# Fitting a minibinder to the helices of a DUF4298 protein

How can a small protein cover a stretch of oily side chains while accommodating the charges scattered among them? That was the problem posed by this site on a DUF4298 domain-containing protein, whose helices mixed leucines, valines and aromatic rings with glutamates, aspartates and a lysine.

The target sequence: MSIPERIKKIEKMEKILDEHNLRLGRLKKALDEFKQHQKEYSELKDYYLKGEYLRDVESFDKGEFPTDLKCGVLSEDAVFNLIGDNFNMAVEMLEVATAIIKAH

The starting minibinder, 77 residues long: NNPSGPRRKLARFTNLPPPARERLERWGRAIRDDAARLQRILATGRALEPDNYREVVRLLESMLENAYAIRREMAAQ

Predicted complex (target, then binder):
Amino acid sequence: MSIPERIKKIEKMEKILDEHNLRLGRLKKALDEFKQHQKEYSELKDYYLKGEYLRDVESFDKGEFPTDLKCGVLSEDAVFNLIGDNFNMAVEMLEVATAIIKAH
Amino acid sequence: NNPSGPRRKLARFTNLPPPARERLERWGRAIRDDAARLQRILATGRALEPDNYREVVRLLESMLENAYAIRREMAAQ
């Protein structure tokens, strides 16, 4: 391989290195923030599963809350879908981690 | 945002038949046990030694298969 070809490959490898470092930094920040939020997510999940959600849906149906209350959390789908999405994210993390380690 | 149908979706989590709940609990325990073994290997600092590396891969694949089983079971409810 000629010197010019070796220089071009070095430049390509440098760009790959820089891009991968940027992606790792972004992922680390997002993962740290996601981990910090899991306690609050667990509180929301418990609200949904352990009786309070249904009680508040019944009160909403009876008109017991102010009409301007932001209450998307009482919707049919919001917390249900979030629980599924959260579990699917854990599966994706396992898939990616397994692939990375196996390729090592 | 209309809450008029939330009871049916919630019931998929709260009204699991006993056999389904038992399977989900078994898969969850298996994942927890595998995660604990993985943490012990990582704590040694020697995860890349060949025997430890193979066990790390096996544990990750086992956890993934159990997580797929949980997802499959919940989708069937």

In the starting model, binder helix 1 lay against the target between Y48 and I83, and helix 3 ran along it from F87 to K102. Every structure and every effect on binding described here came from computation, not measurement. Each mutant was made from the best design so far, which I will call the parent sequence, and compared with it.

## Helix 1 and the target's Y48 patch

Let us begin with L10I. Binder L10, in helix 1, rested against target Y48, L49 and L54. The edit was computed to be neutral and was not kept. The mutant could not be placed reliably on the target, so whether isoleucine made the same contacts remained open.

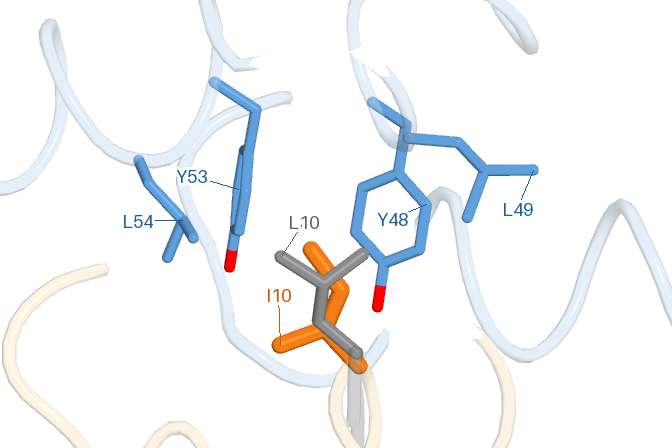
Binder edit L10I, with the old side chain in gray, the new one in orange, and target Y48, L49, Y53 and L54 in blue. Only one of the repeated predictions is pictured each time, with dashes for its possible hydrogen bonds; some don't hold up in repeat predictions, and the text doesn't count them.

P3Q+F13S+E61D involved both contact helices. Binder P3 had grazed target D61, F13 had nestled among target Y48, L49, F80 and I83, and E61 had formed a salt bridge with target K102. The combination was computed to be unfavorable, and no trustworthy arrangement emerged. Trading a large ring for serine in an oily patch was a plausible cause, though the edits could not be separated.

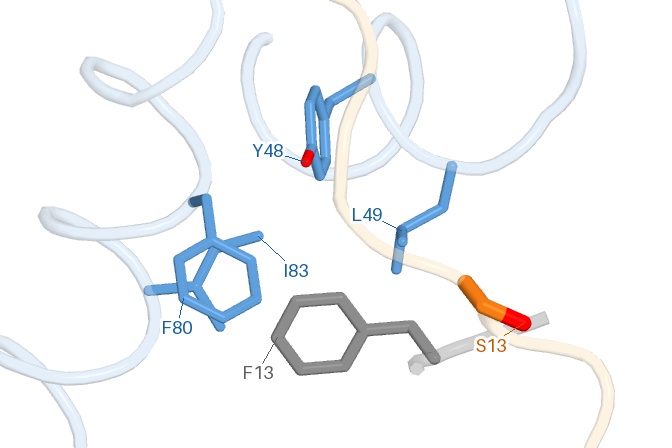
F13S, laid onto the parent's pose, with target Y48, L49, F80 and I83.

Near the start of helix 1, P6A replaced a proline that touched target Y53 and V57. This was computed to be favorable and entered the parent sequence. Alanine kept only the Y53 contact, but binder N1 now met target F60, and binder P3 settled against target D61. Perhaps removing the rigid ring let this end of the binder seat better.

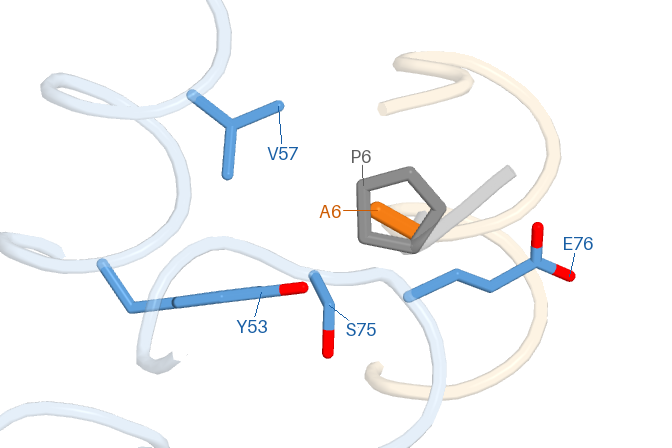
P6A beside target Y53, V57, S75 and E76.

## Helix 3 and the flanking salt bridges

On helix 3, A67L enlarged an alanine lying against target F87. The computed effect was favorable, and the edit was carried forward. Leucine reached both F87 and V91 of the target, probably covering hydrophobic surface that a methyl group had left open.

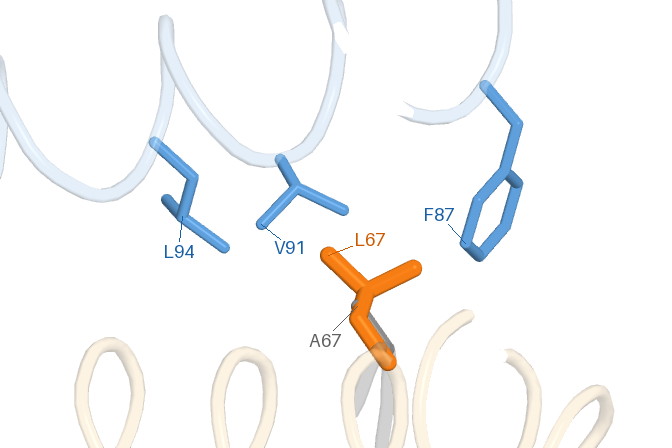
A67L with target F87, V91 and L94.

Now consider R7M+L64A. Binder R7 had leaned on target L54 and paired with E58, while binder L64 had touched target L94, E95 and T98. The pair was computed to be unfavorable. Methionine only brushed L54, and alanine retained just L94. Nearby, binder L60 shifted from target T98 to L94, and binder Y53 gained packing against target I101. Either the lost charge pair or the smaller side chain at 64 could have been responsible.

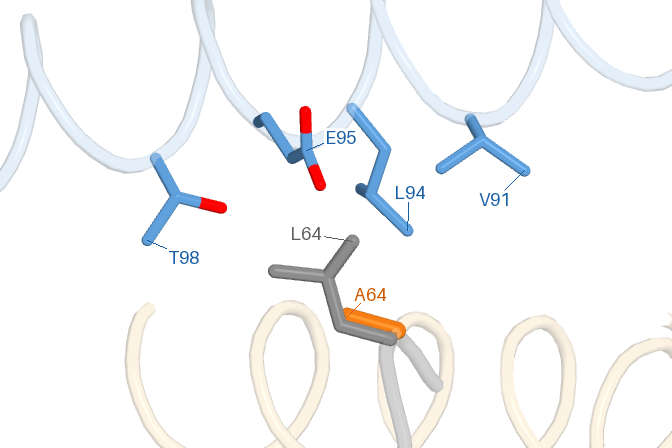
L64A with target V91, L94, E95 and T98.

F13Q+E61Q put glutamine in place of both the ring in the target's Y48 patch and the partner of target K102. The calculation rated it strongly unfavorable and gave no dependable geometry. An amide offers neither an oily surface nor a full charge, so both edits may have contributed.

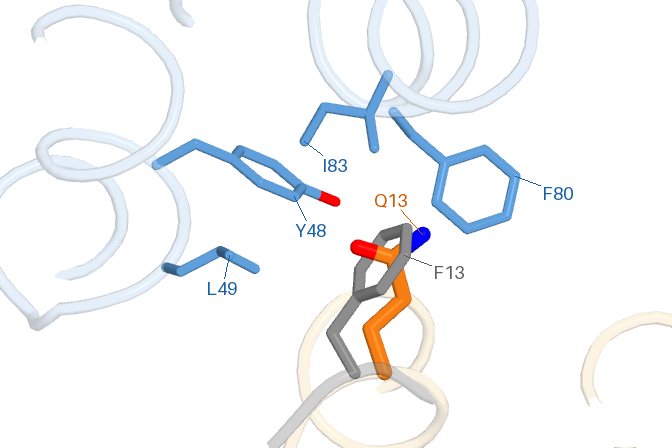
F13Q with target Y48, L49, F80 and I83.

Next came G5N+M63N+I70Y. Binder G5 and M63 had lightly touched target E76 and L94, respectively, and I70 had rested on target F87. This mutant was computed to be highly unfavorable, and its placement was uncertain. Asparagine is a poor helix former and tyrosine might have crowded F87, but no single edit could be blamed.

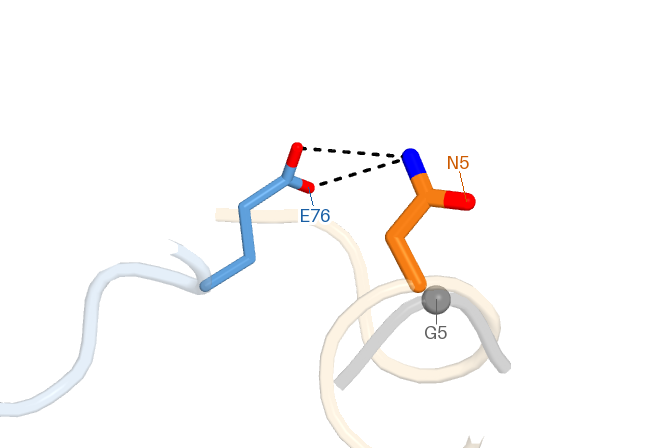
G5N next to target E76.

## Along both contact helices

P3F introduced an aromatic ring where the binder's proline now contacted target V57 and D61. The computed result was essentially unchanged, so the parent sequence stayed. Phenylalanine lay against target L54, V57 and E58 and made a backbone hydrogen bond to D61. However, binder N1 left target F60, and binder R7 lost its salt bridge with E58. The gains and losses appeared to cancel.

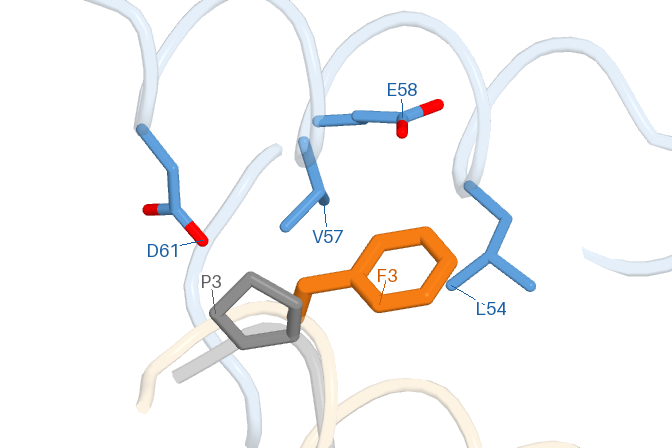
P3F with target L54, V57, E58 and D61.

L48F+L60K changed a loop leucine beside target H104 and a helix 3 leucine against target T98 and I101. Together they were computed to be very unfavorable. No reliable complex was available to inspect, but a charge placed against I101 was a reasonable suspect, without excluding the bulkier loop residue.

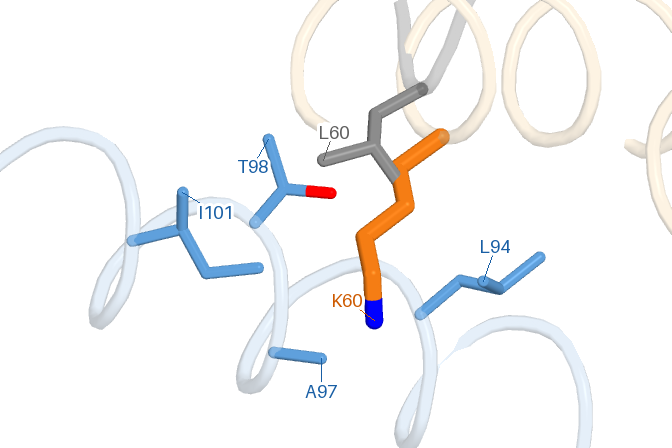
L60K facing target L94, A97, T98 and I101.

What about K9Y+L67K? Binder K9 had lain along target E76 and F80 and paired with D77, while binder L67 had covered target F87 and V91. The prediction was sharply unfavorable and left the binder's position unresolved. Removing a paired charge and adding one at an oily patch could each have been costly.

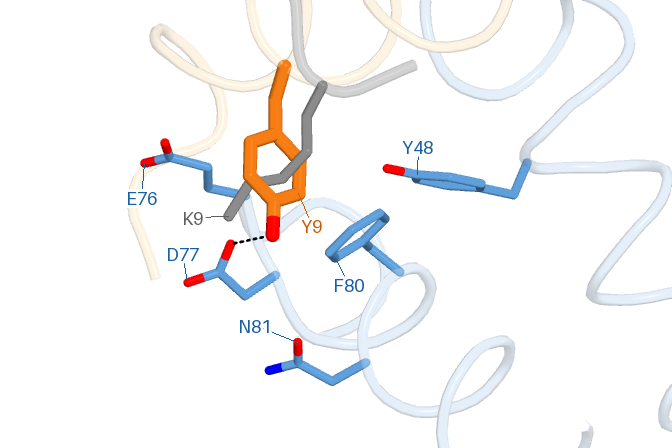
K9Y among target Y48, E76, D77, F80 and N81.

Y53L replaced the binder's own Y53, in helix 3, which hydrogen-bonded to the target backbone at I101 and K102. It was computed to be favorable and joined the parent sequence. Leucine only skimmed target I101 and H104, while binder V56 took over from L60 in contacting I101. These contacts did not readily explain the gain.

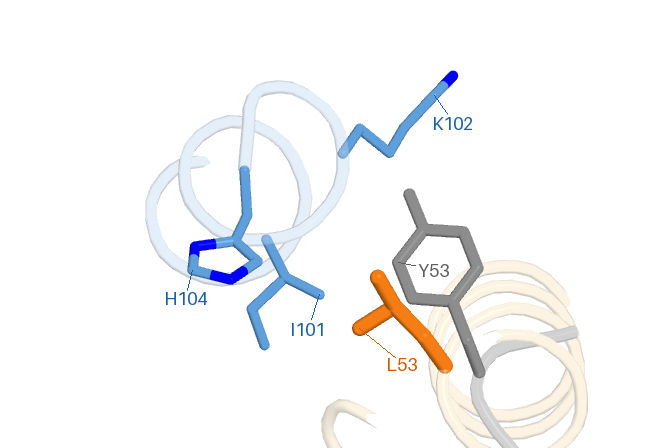
Binder Y53L near target I101, K102 and H104.

In F13L+L60M, the outgoing phenylalanine had touched target Y48, L49, F80 and I83, and the outgoing leucine only target T98. The computed outcome was favorable, and both edits were kept. Binder L13 held just L49 and F80, whereas M60 spanned target A97, T98 and I101, and binder V56 lost its I101 contact. Methionine's flexible reach may have helped, although neither edit was tested alone.

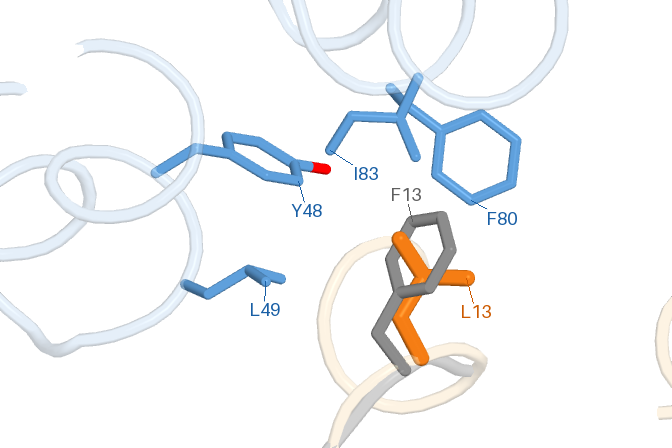
F13L with target Y48, L49, F80 and I83.

## Helix 1 and the amino terminus

K9I exchanged the binder lysine that touched target E76 and F80 and paired with D77. The edit was computed to be unfavorable. Isoleucine preserved the packing but could not form the salt bridge, suggesting that the positive charge mattered beside these acidic residues.

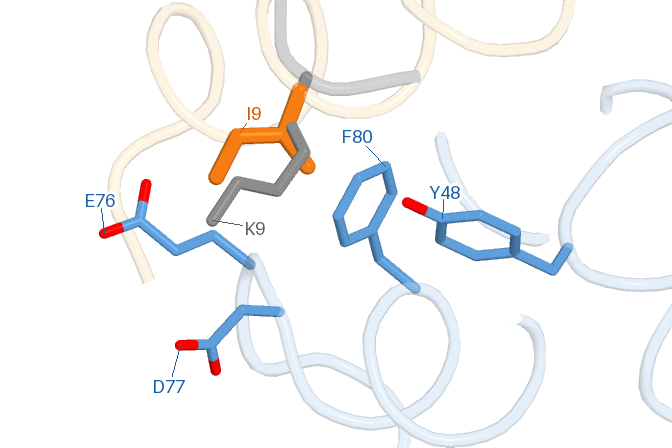
K9I with target Y48, E76, D77 and F80.

A6P restored proline where the binder's alanine rested on target Y53. The calculation came out unfavorable. Proline touched both Y53 and E76 of the target, so its cost more likely lay in backbone geometry than in missing contact, consistent with the earlier forward edit.

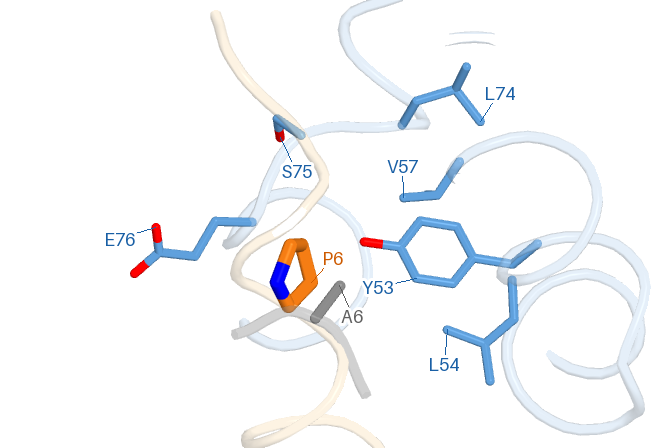
A6P with target Y53, L54, V57, L74, S75 and E76.

A6P+T14I combined that replacement beside target Y53 with one at binder T14, which lay against target L49. This too was computed to be unfavorable. Proline again reached target Y53 and E76, isoleucine scarcely met L49, and binder L13 lost target F80. Helix 1 may have sat less snugly.

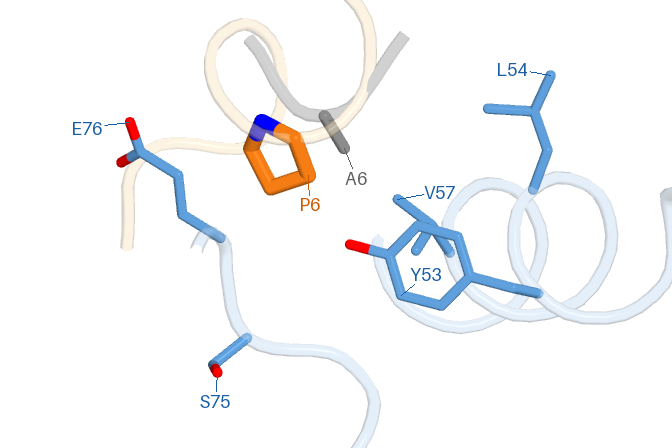
A6P in the double mutant, with target Y53, L54, V57, S75 and E76.

T14I alone isolated the threonine beside target L49. Its computed effect was strongly unfavorable, a larger setback than with proline present. Isoleucine still packed against L49, so the contacts explained neither the penalty nor why the two edits failed to add up.

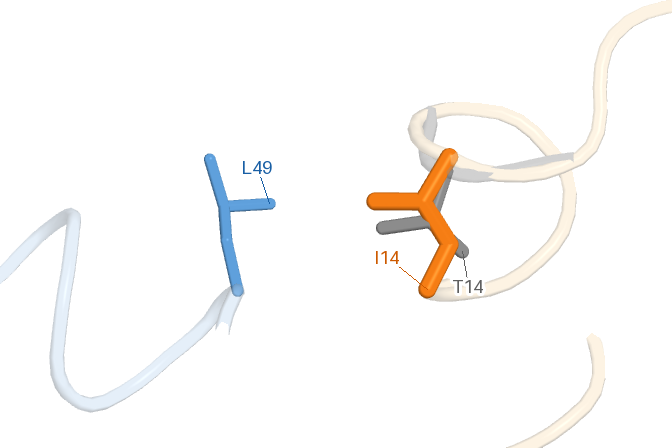
T14I beside target L49.

N1S+S4P+D33E altered the binder's amino terminus, early helix 1 and helix 2, at positions with no persistent target contact. The trio was computed to be favorable and was retained. Binder S1 now touched target F60, while P4 and E33 made no lasting contact. The new contact or a stiffer helix start might have helped, but the credit could not be divided.

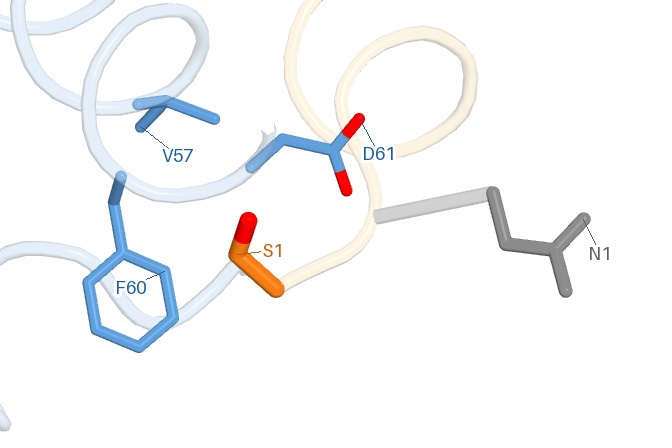
N1S, with the parent laid onto the mutant's pose, near target V57, F60 and D61.

## The whole interface

The best design carried N1S+S4P+P6A+F13L+D33E+Y53L+L60M+A67L. It was computed to be far more favorable than the start, with a confidently modelled interface.

Its sequence: SNPPGARRKLARLTNLPPPARERLERWGRAIREDAARLQRILATGRALEPDNLREVVRLMESMLENLYAIRREMAAQ

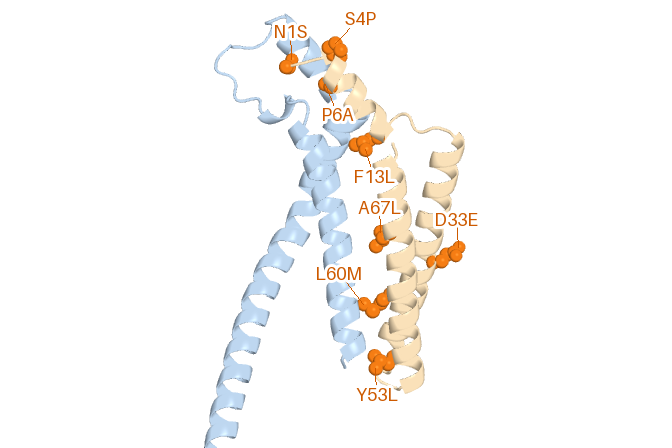
The final complex, with the target in pale blue, the binder in pale orange, and side chains that differ from the start as orange spheres.

So what did this target want? On binder helix 1, the predictions favored alanine over proline at 6, threonine over isoleucine at 14, and hydrophobic side chains at 10 and 13 around target L49, with no need for a ring at 13. On helix 3, they favored leucine over tyrosine at 53 and a nonpolar ridge of M60, L64 and L67 stretching from target I101 to F87, with Y68, I70 and R71 alongside.

The preferred models also kept binder R7, K9 and E61 paired with target E58, D77 and K102, the clearest evidence being for K9. Polar residues at 13, lysine at 60 or 67, and alanine at 64 looked best avoided, though each was tried only alongside other edits. Overall, the predictions favored well-fitted hydrophobic side chains on both helices, with the neighboring salt bridges left intact.